# Fitting an antibody to an acidic helical surface

How can a binder grip a surface that mixes many carboxylates with a few positive charges and exposed methionines? Charges give up water when buried and need suitable partners, while nonpolar groups need a close fit. A DUF86 domain-containing protein poses this problem to an antibody Fv.

Target: MSRDDAYLLDLLLMAKDAHEFTKNQTRESFLSDRKGQYAVIRCLEVIGEVSKRLSPETIRRFSSIEWSSMARMRDMLIHSYGKVDLDEIWDTVKEDIPHLIATLEPCIDEFERQ

Starting binder: VH: QVQLQESGPGLVAPSQSLSITCTVSGFGFKSKRMNWVRQPPGKGLEWLGMISRDGPTKYNSALKSRLSISKDNSKSQVFLKMNSLHTDDTARYYCARSHHHTFEYWGQGTTLTVSS VL: DIVLTQSPASLSASVGETVTITCRASGNDNPYLAWYQQKQGKSPQLLVYSAYFLLDGVPSRFSGSGSGTQYSLKINSLQPEDFGSYYCQHSNDDVSTFGGGTKLEIK

Co-folded model of the target and the binder:
Amino acid sequence: MSRDDAYLLDLLLMAKDAHEFTKNQTRESFLSDRKGQYAVIRCLEVIGEVSKRLSPETIRRFSSIEWSSMARMRDMLIHSYGKVDLDEIWDTVKEDIPHLIATLEPCIDEFERQ
Amino acid sequence: QVQLQESGPGLVAPSQSLSITCTVSGFGFKSKRMNWVRQPPGKGLEWLGMISRDGPTKYNSALKSRLSISKDNSKSQVFLKMNSLHTDDTARYYCARSHHHTFEYWGQGTTLTVSS
Amino acid sequence: DIVLTQSPASLSASVGETVTITCRASGNDNPYLAWYQQKQGKSPQLLVYSAYFLLDGVPSRFSGSGSGTQYSLKINSLQPEDFGSYYCQHSNDDVSTFGGGTKLEIK
């Protein structure tokens, strides 16, 4: 398993968790669910951290994914002592996480075999 | 990759209305908040307003009465309308995508001249 | 609305010098302050987000700092490509404000 393959597997599993934790919620219910919010924020932090560590080759291979935007999201989530923008987190989980899963899921066997 | 392209009338007479279109293309993980920013010749940047994913808008309070931002998701377009134009509305108008409170992608901008 | 007071409005410096640009917010001390570079005839480009973090590809001679209502952009060992205009930007509750800008010119 190459270093990037291990990173992509970790990221994919976190994306699946974020989806699973929110699949039966509405925006309103998520905004009042502190436990769910913390769980999702942690998933997004890991996704963003992995995004920072990927090689240029992997970035080019999966160029439909906005890796830099996910890395910035992680930085903002960790170092923001004021308001976390929960609406933007919800939008990320409902719009961007499905794309991430759809892009990487077909490659899961490749990531695991190494 | 995300790309933004503004298009507008170029020249408009005072008291008329402006309509500018921003066309968005590209892939990936992105914010849905779209912003309009203008820059008069030789001057600084002025934020005009934004539209969020589901349609809510926010506007520069000084210009709010003259501004309207809307979108058409099926065409990936965002629209700026400004009423009651003055000559000091002459500027380059940019659309910009924001994510986590920063403007990460900008169009080239389109120049509007308001002159009789 | 938050007002950003950016200073100086204009700055002349030589290659190799260190310069500092400041941005003071009229209130609210959240970390959602960003810095942009704009070269003549071009669109603005993000340099620093959340007051401290450099966008990928931005040279390490740039650094952001600050807290509360006072923020700074520092450029160490100024290079020819660093000349242009710089803007700070703050966002609160989806309302954004830009500073008045700083034009950095070759001395």
């Amino acid at each position: 398993m190459s270093r990037d393959d291990a990173y992509l597997l970790d990221l994919l599993l976190m994306a699946k968790d974020a989806h699973e934790f929110t699949k039966n919620q509405t925006r309103e219910s998520f905004l009042s669910d502190r436990k769910g919010q913390y769980a999702v924020i942690r998933c997004l932090e890991v996704i963003g951290e992995v995004s920072k560590r990927l090689s240029p080759e992997t970035i080019r291979r999966f160029s439909s994914i906005e890796w830099s935007s996910m890395a910035r999201m992680r930085d903002m989530l960790i170092h923001s002592y004021g308001k976390v923008d929960l609406d933007e987190i919800w939008d990320t989980v409902k719009e961007d996480i499905p794309h991430l899963i759809a892009t990487l899921e077909p490659c899961i066997d490749e990531f695991e075999r190494q | 990759q995300v790309q933004l392209q503004e298009s507008g009338p170029g020249l408009v007479a005072p008291s008329q209305s402006l309509s500018i279109t921003c066309t968005v293309s590209g892939f990936g993980f992105k914010s849905k908040r779209m912003n309009w920013v203008r820059q008069p010749p030789g001057k600084g940047l002025e934020w005009l307003g934004m539209i969020s994913r589901d349609g809510p808008t926010k506007y520069n309070s000084a210009l709010k009465s003259r501004l309207s931002i809307s979108k058409d998701n099926s065409k990936s377009q965002v629209f700026l309308k400004m009423n009651s134009l003055h000559t000091d509305d002459t500027a380059r108008y940019y659309c910009a995508r924001s994510h986590h409170h920063t403007f990460e992608y900008w169009g080239q901008g389109t120049t509007l001249t308001v002159s009789s | 609305d938050i007002v950003l007071t950016q200073s100086p409005a204009s700055l002349s410096a030589s290659v190799g010098e260190t310069v500092t640009i400041t941005c003071r917010a009229s209130g609210n001390d959240n970390p959602y302050l960003a810095w942009y570079q704009q070269k003549q005839g071009k669109s603005p480009q993000l340099l620093v987000y959340s007051a401290y973090f450099l966008l990928d590809g931005v040279p390490s001679r740039f650094s952001g700092s600050g807290s509360g209502t006072q923020y700074s952009l520092k450029i160490n060992s100024l290079q020819p490509e660093d000349f242009g205009s710089y803007y700070c930007q703050h966002s609160n509750d989806d309302v954004s404000t830009f500073g008045g800008g700083t034009k950095l010119e070759i001395k």

All structures and binding effects here are computed, and none has been tested by experiment.

H: and L: mark the binder's heavy and light chains, and target residues have no prefix. Numbering is sequential along each chain. Each design is compared with its parent, the best design so far.

## The charged contacts and the light-chain flank

Problem 1. Do H:Arg97His, H:His100Leu and H:Glu104Lys make this a weaker binder?

Solution. Yes, it is predicted to be far weaker. In the parent, H:Arg97 forms a salt bridge with Glu66, H:His100 hydrogen-bonds to Glu88 beside Met73 and Met76, and H:Glu104 pairs with Arg72. The variant has no reliable pose. Removing one bridging cation and placing lysine near Arg72 could both hurt.

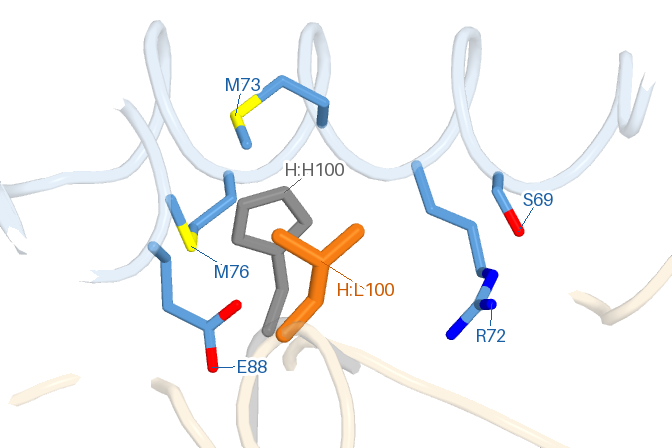
H:His100Leu near Met73, Met76 and Glu88, with the old side chain gray, the new one orange and target residues blue. These views use one predicted model apiece and draw its polar contacts as dashes; the text follows the consensus of the predictions, so the two can differ.

Problem 2. Following H:Arg97Lys, L:Ser50Asp and L:Phe53Asn, how does the binder compare with its parent?

Solution. Predicted binding is much worse, with no settled pose. Lysine keeps the charge that pairs with Glu66 but has less reach. In CDR-L2, L:Ser50 grazes Met76 and L:Phe53 covers Asp75 and His79. Adding an acid and removing a ring may suit that flank poorly.

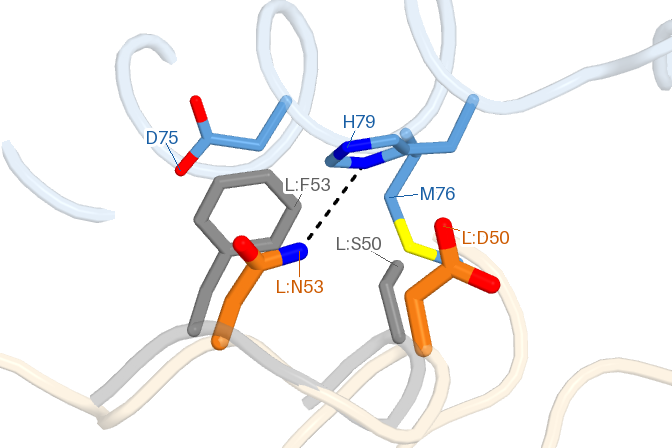
L:Ser50Asp and L:Phe53Asn near Asp75, Met76 and His79.

Problem 3. Is H:Asp54Glu a gain-of-affinity substitution?

Solution. No, predicted affinity falls sharply. H:Asp54, in CDR-H2, pairs with Arg27. Glutamate keeps the charge and adds just one methylene, yet the model finds no dependable pose. Length may matter here, though the contacts cannot explain so large an effect.

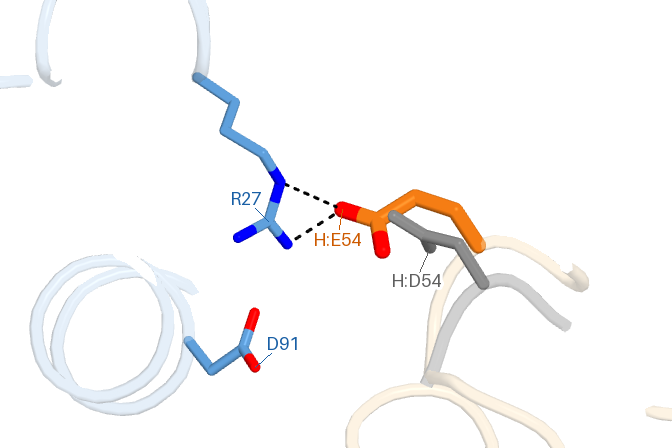
H:Asp54Glu near Arg27 and Asp91.

Problem 4. Do H:Asp54Tyr, H:Glu104Asp and L:Tyr49Leu weaken binding?

Solution. Yes, greatly, in the prediction, and the pose is uncertain. The first removes the charge facing Arg27, and the second shortens the partner of Arg72. The third removes a framework ring that rests against Arg72 and hydrogen-bonds to Asp75. Any could be responsible.

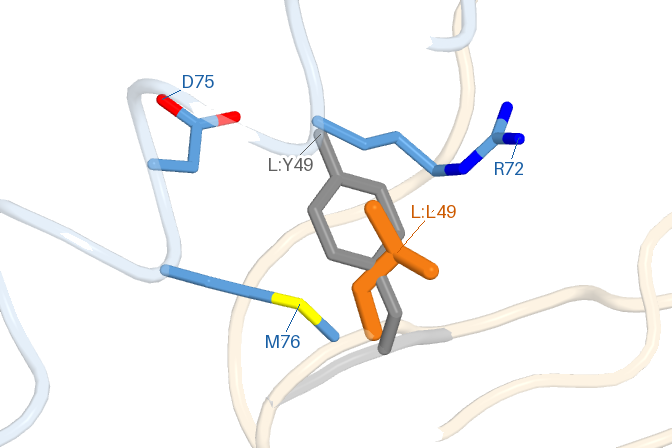
L:Tyr49Leu, laid onto the parent's pose, near Arg72, Asp75 and Met76.

## The methionine patch and the surrounding loops

Problem 5. How does the binder compare with its parent after H:His100Phe?

Solution. It is predicted to bind far better and becomes the parent. At this CDR-H3 position, histidine touches Met73 and Met76 and hydrogen-bonds to Glu88 through both side chain and backbone. Phenylalanine keeps the backbone bond and the methionine contacts, and also nestles against Leu77, Glu88 and Ile89.

A well-fitted nonpolar ring apparently outweighs the lost side-chain bond, even though the H:Arg53 bridge to Asp91 also disappears.

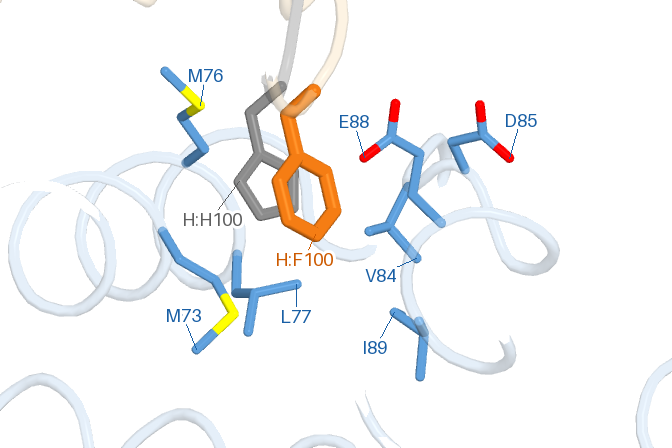
H:His100Phe among Met73, Met76, Leu77, Glu88 and Ile89.

Problem 6. Does H:Lys30Thr raise affinity?

Solution. No, predicted affinity is about unchanged, so the parent stays. This CDR-H1 lysine only brushes Glu95, and threonine makes no lasting contact. A charge that is merely near an acid seems to contribute little.

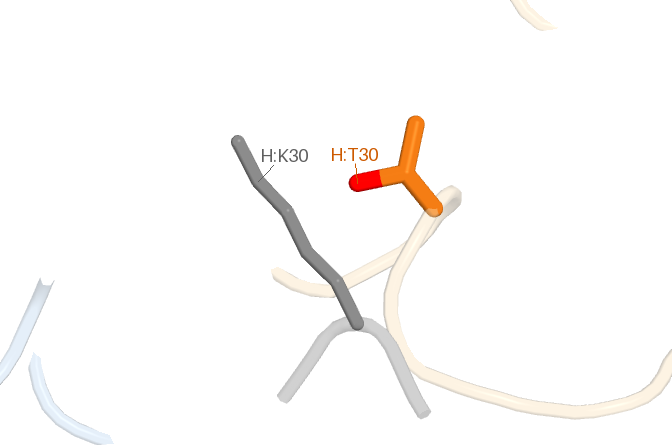
H:Lys30Thr, with the parent laid onto the new pose and no target residue close enough to draw.

Problem 7. Do L:Tyr49Trp and L:Tyr52Trp make a weaker binder?

Solution. Yes, a far weaker one in the model. L:Trp49 still lies against Arg72, Asp75 and Met76 but lacks tyrosine's hydrogen bond to Asp75. L:Trp52 gives up tyrosine's contact with His79, and H:Phe100 loses Leu77. The missing hydroxyl or the added bulk may be responsible.

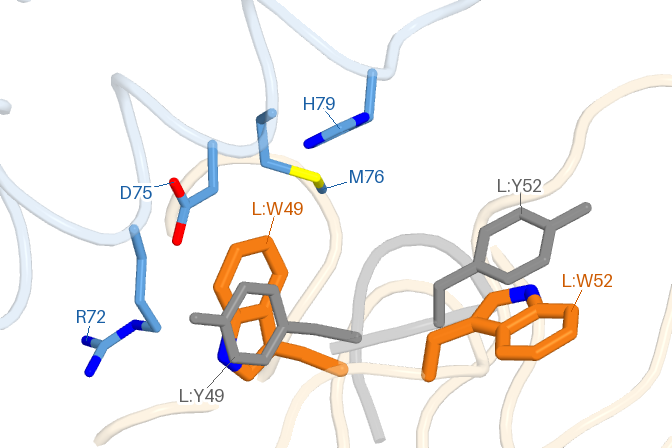
L:Tyr49Trp and L:Tyr52Trp near Arg72, Asp75, Met76 and His79.

## CDR-H1 and the edges of the site

Problem 8. Following H:Phe27Leu, H:Gly28Lys and L:Leu55Ile, how does binding compare?

Solution. It is predicted to be comparable, and none is kept. Position H:27 shifts its contact from Ser64 to Glu66, while H:Lys28 loses glycine's backbone hydrogen bond to Glu66. L:Ile55 rests against Arg72 as leucine does. These changes may be small or may cancel.

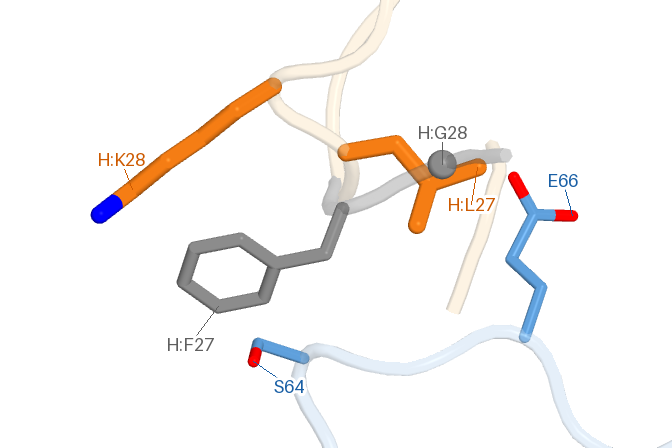
H:Phe27Leu and H:Gly28Lys near Ser64 and Glu66.

Problem 9. Are H:Phe29Tyr and L:Leu55Ile a gain-of-affinity pair?

Solution. No, computed affinity stays level and the parent stands. H:Phe29 has no persistent target contact, and tyrosine only skims Glu66. Isoleucine again preserves the Arg72 contact, suggesting that either aliphatic shape serves.

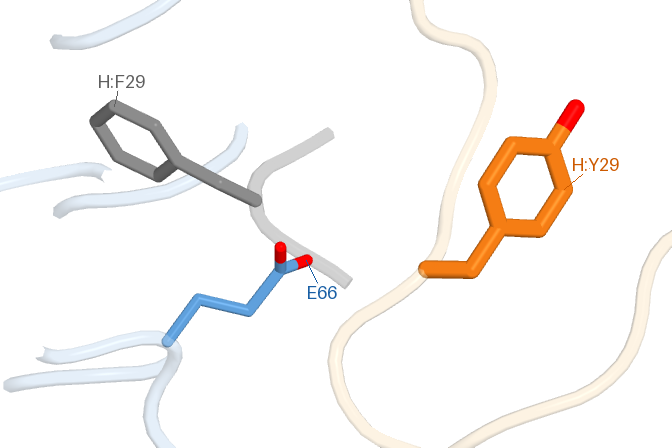
H:Phe29Tyr near Glu66, with the parent laid onto the new pose.

Problem 10. Do H:Lys30Thr, H:His101Gly and L:Tyr52Ser weaken the binder?

Solution. No, it is predicted to be stronger, and all three carry forward. H:Thr30 lightly touches Glu95 and Asp96. H:Gly101 gives up histidine's hydrogen bond and packing with Asp85 and only grazes Glu88, while L:Ser52 leaves His79.

These losses do not explain a gain. H:Lys30Thr alone is neutral, which points toward the other two or the combination. Glycine might let the loop settle more easily around H:Phe100.

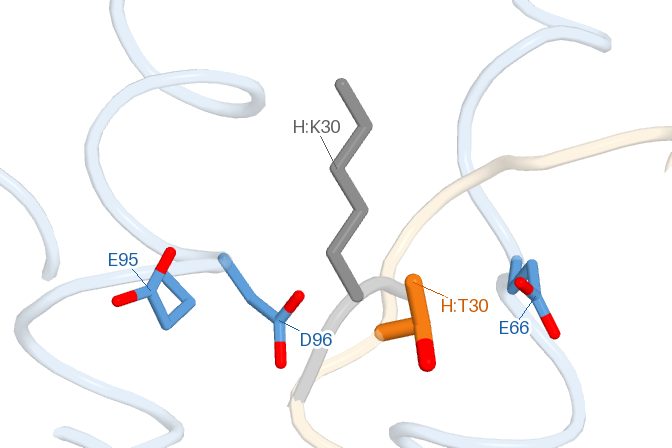
H:Lys30Thr near Glu66, Glu95 and Asp96.

Problem 11. How does the binder fare against its parent with H:Ser31Leu?

Solution. Predicted binding is similar, so serine stays. It touches Asp91 and hydrogen-bonds to Asp96 through side chain and backbone, whereas leucine holds no regular contact. Those bonds may be worth little more than bonds to water, or new packing between H:Glu104 and Arg72 may compensate.

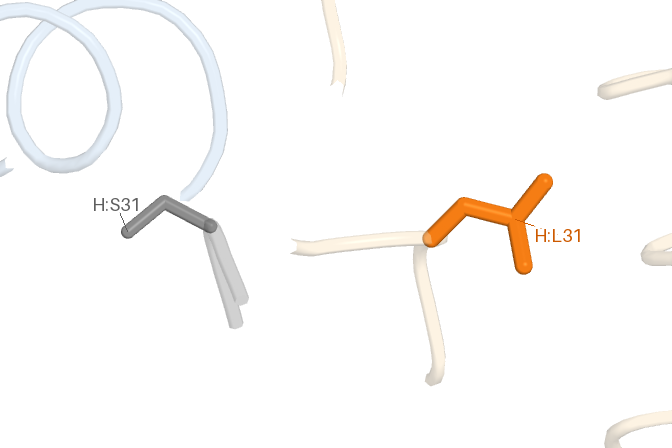
H:Ser31Leu, with the parent laid onto the new pose and no target residue near enough to show.

## The helix from Ser69 to His79 and the heavy-chain charges

Problem 12. Do H:Glu104Tyr and L:Ser50Thr improve affinity?

Solution. No, predicted affinity hardly moves, and neither is retained. Tyrosine trades the Arg72 salt bridge and Ser69 hydrogen bond for packing against Arg72, a common partner of aromatic rings. Threonine trades a backbone bond to His79 for contact with Met76 and His79. Packing may offset the lost polar bonds.

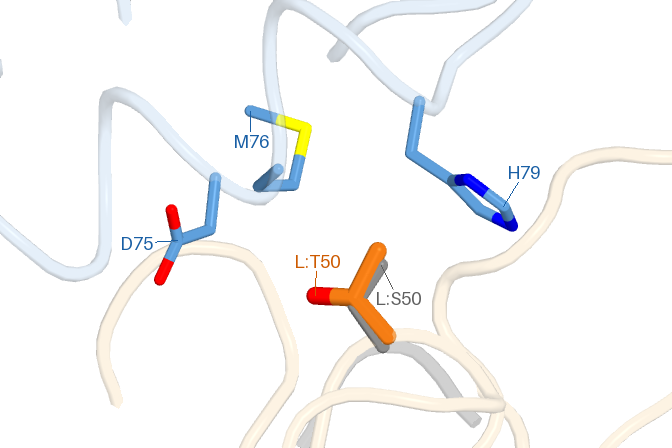
L:Ser50Thr near Asp75, Met76 and His79.

Problem 13. Do H:Asp54Trp and H:Phe100Trp give a weaker binder?

Solution. Yes, it is modelled as much weaker. H:Trp54 abandons the Arg27 bridge and contacts Glu95. H:Trp100 keeps phenylalanine's contacts and adds Leu77 and Val84, but H:Thr102 loses Met76. The larger ring may crowd the patch. However, every design replacing H:Asp54 has fared badly, so that substitution could account for the decline.

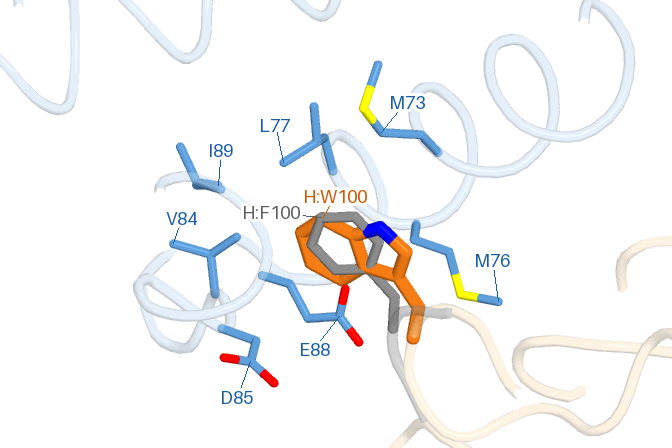
H:Phe100Trp among Met73, Met76, Leu77, Val84 and Ile89.

Problem 14. Following H:Phe29Leu, H:Arg33Thr and H:Tyr105Arg, how does binding compare?

Solution. It is predicted to be worse. None of the new residues holds a target contact. H:Phe29 has none to lose and H:Tyr105 only brushes Glu66, but H:Arg33 lies against Glu88 and bridges to Asp91, making it the likeliest loss. H:Arg53 switches acidic partners, and H:Phe100 loses its backbone bond to Glu88.

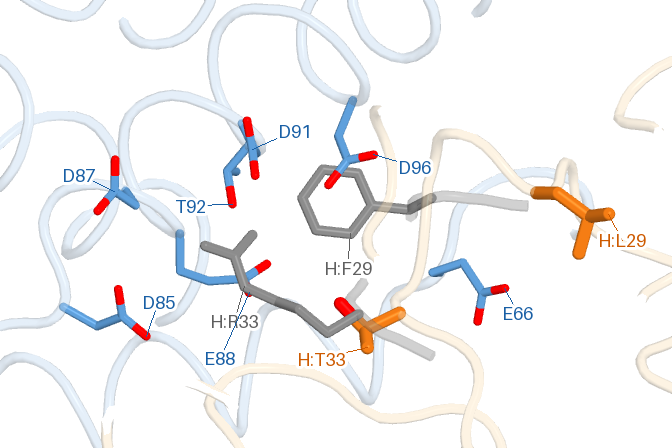
H:Arg33Thr and H:Phe29Leu with Glu66, Asp87, Glu88 and Asp91.

Problem 15. Is there an affinity gain from H:Phe27Tyr, H:Arg33Asn and L:Ser50His?

Solution. No, the prediction is a large loss. H:Tyr27 sits more closely against Glu66, and L:His50 replaces a backbone bond to His79 with packing against Met76 and His79. H:Asn33 hydrogen-bonds to Glu88 but loses the Asp91 bridge. A neutral amide probably serves this acidic cluster poorly, although histidine's bulk could also matter.

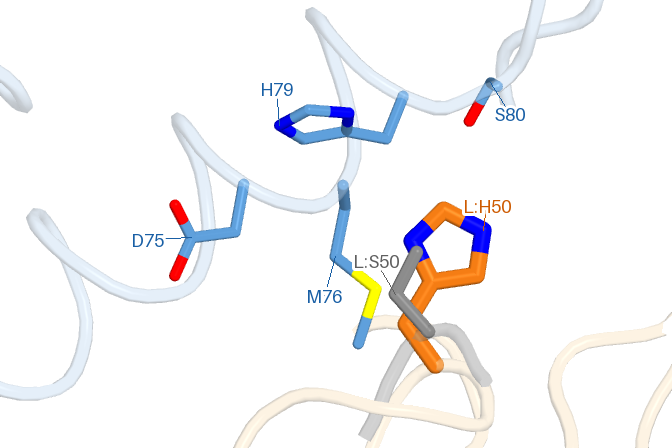
L:Ser50His near Asp75, Met76, His79 and Ser80.

Problem 16. Do H:Lys32Gln and H:Glu104Gln weaken binding?

Solution. Yes, predicted binding is weaker. H:Gln32 loses lysine's salt bridge to Glu66. H:Gln104 loses the Ser69 bond and the Arg72 bridge, though it still touches and hydrogen-bonds to Arg72. Because the design with uncharged H:Tyr104 holds level, the lysine seems the likelier cause.

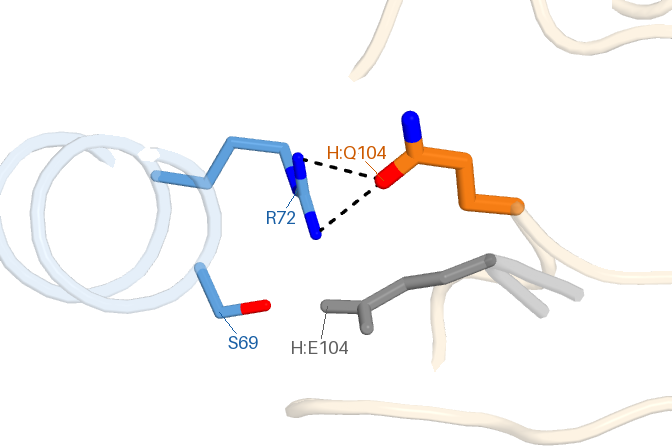
H:Glu104Gln near Ser69 and Arg72.

Problem 17. With H:Lys32Thr, H:Arg33Asp and L:Phe53Asn, how does the binder compare?

Solution. It is predicted to bind far worse and has no trustworthy pose. The cations pairing with Glu66 and Asp91 are gone, as is the ring over Asp75 and His79. An aspartate facing Glu88 and Asp91 probably adds repulsion.

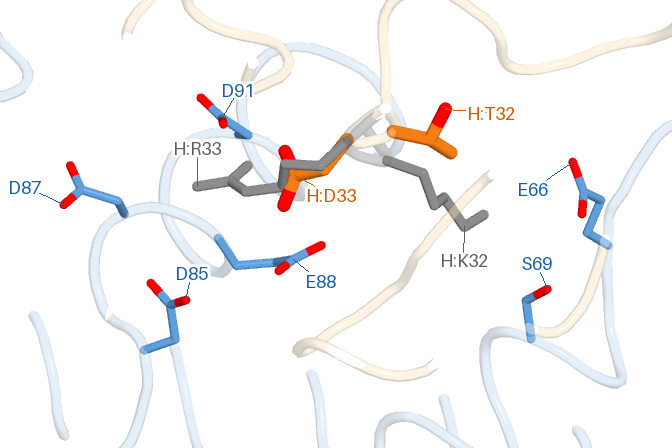
H:Arg33Asp and H:Lys32Thr, laid onto the parent's pose, near Glu66, Glu88 and Asp91.

Problem 18. Are H:Phe27Ile and H:Ser52Lys a gain-of-affinity pair?

Solution. Yes, predicted affinity improves, and both are kept. Isoleucine fits against Glu66, which phenylalanine only grazes. H:Ser52 has no lasting contact, whereas lysine forms a salt bridge with Asp87 despite approaching Arg27. H:Arg33 also gains a bridge to Asp87. Better charge matching is a plausible cause, but neither substitution is tested alone.

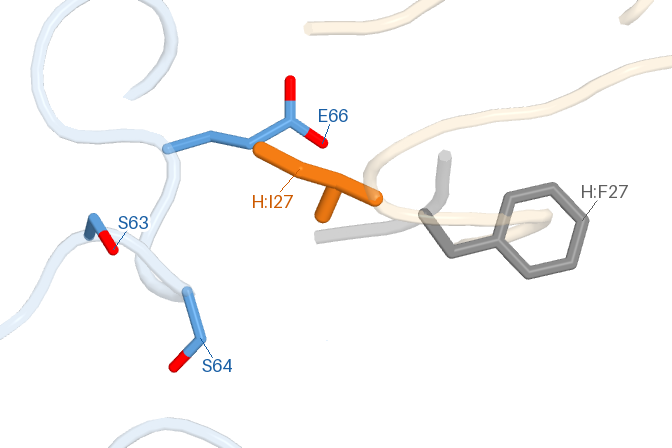
H:Phe27Ile near Ser63, Ser64 and Glu66.

## The whole interface

This last design is the best overall, with a confidently modelled interface and far stronger predicted binding than the start. It carries H:Phe27Ile, H:Lys30Thr, H:Ser52Lys, H:His100Phe, H:His101Gly and L:Tyr52Ser.

Final binder: VH: QVQLQESGPGLVAPSQSLSITCTVSGIGFTSKRMNWVRQPPGKGLEWLGMIKRDGPTKYNSALKSRLSISKDNSKSQVFLKMNSLHTDDTARYYCARSHFGTFEYWGQGTTLTVSS VL: DIVLTQSPASLSASVGETVTITCRASGNDNPYLAWYQQKQGKSPQLLVYSASFLLDGVPSRFSGSGSGTQYSLKINSLQPEDFGSYYCQHSNDDVSTFGGGTKLEIK

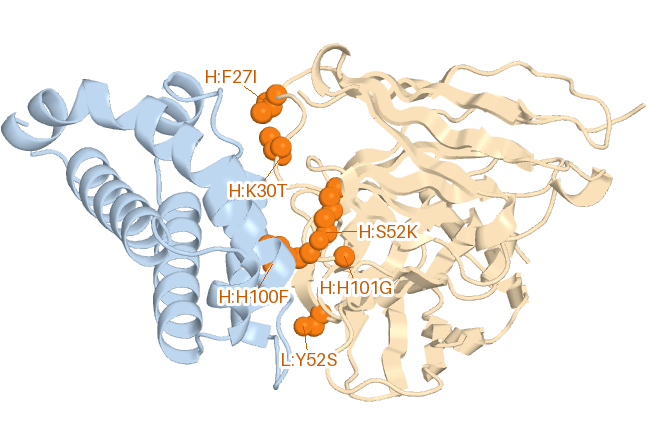
The final complex, with the target pale blue, the binder pale orange and the side chains that differ from the start as orange spheres.

The predictions most clearly favor phenylalanine at H:100, set against Met73, Met76 and Ile89 with its backbone bonded to Glu88. Around it they favor cations facing the acids: H:Lys32 and H:Arg97 at Glu66, H:Arg33 at Asp87 and Asp91, and H:Lys52 at Asp87. Arg27 is best met by aspartate at H:54. Arg72 appears less selective, accepting glutamate or tyrosine at H:104 and leucine or isoleucine at L:55.

On the light chain, the favored designs keep L:Tyr49 bonded to Asp75, L:Phe53 over His79 and a small residue at L:50. Small residues at H:101 and L:52 also belong to the best design, though their separate effects are unknown.

The predictions argue against lengthening H:Asp54 even by one methylene. Less directly, since the evidence comes from combined substitutions, they argue against removing the cations at H:32, H:33 and H:97, replacing the rings at L:49 and L:53, or enlarging side chains just to add contacts.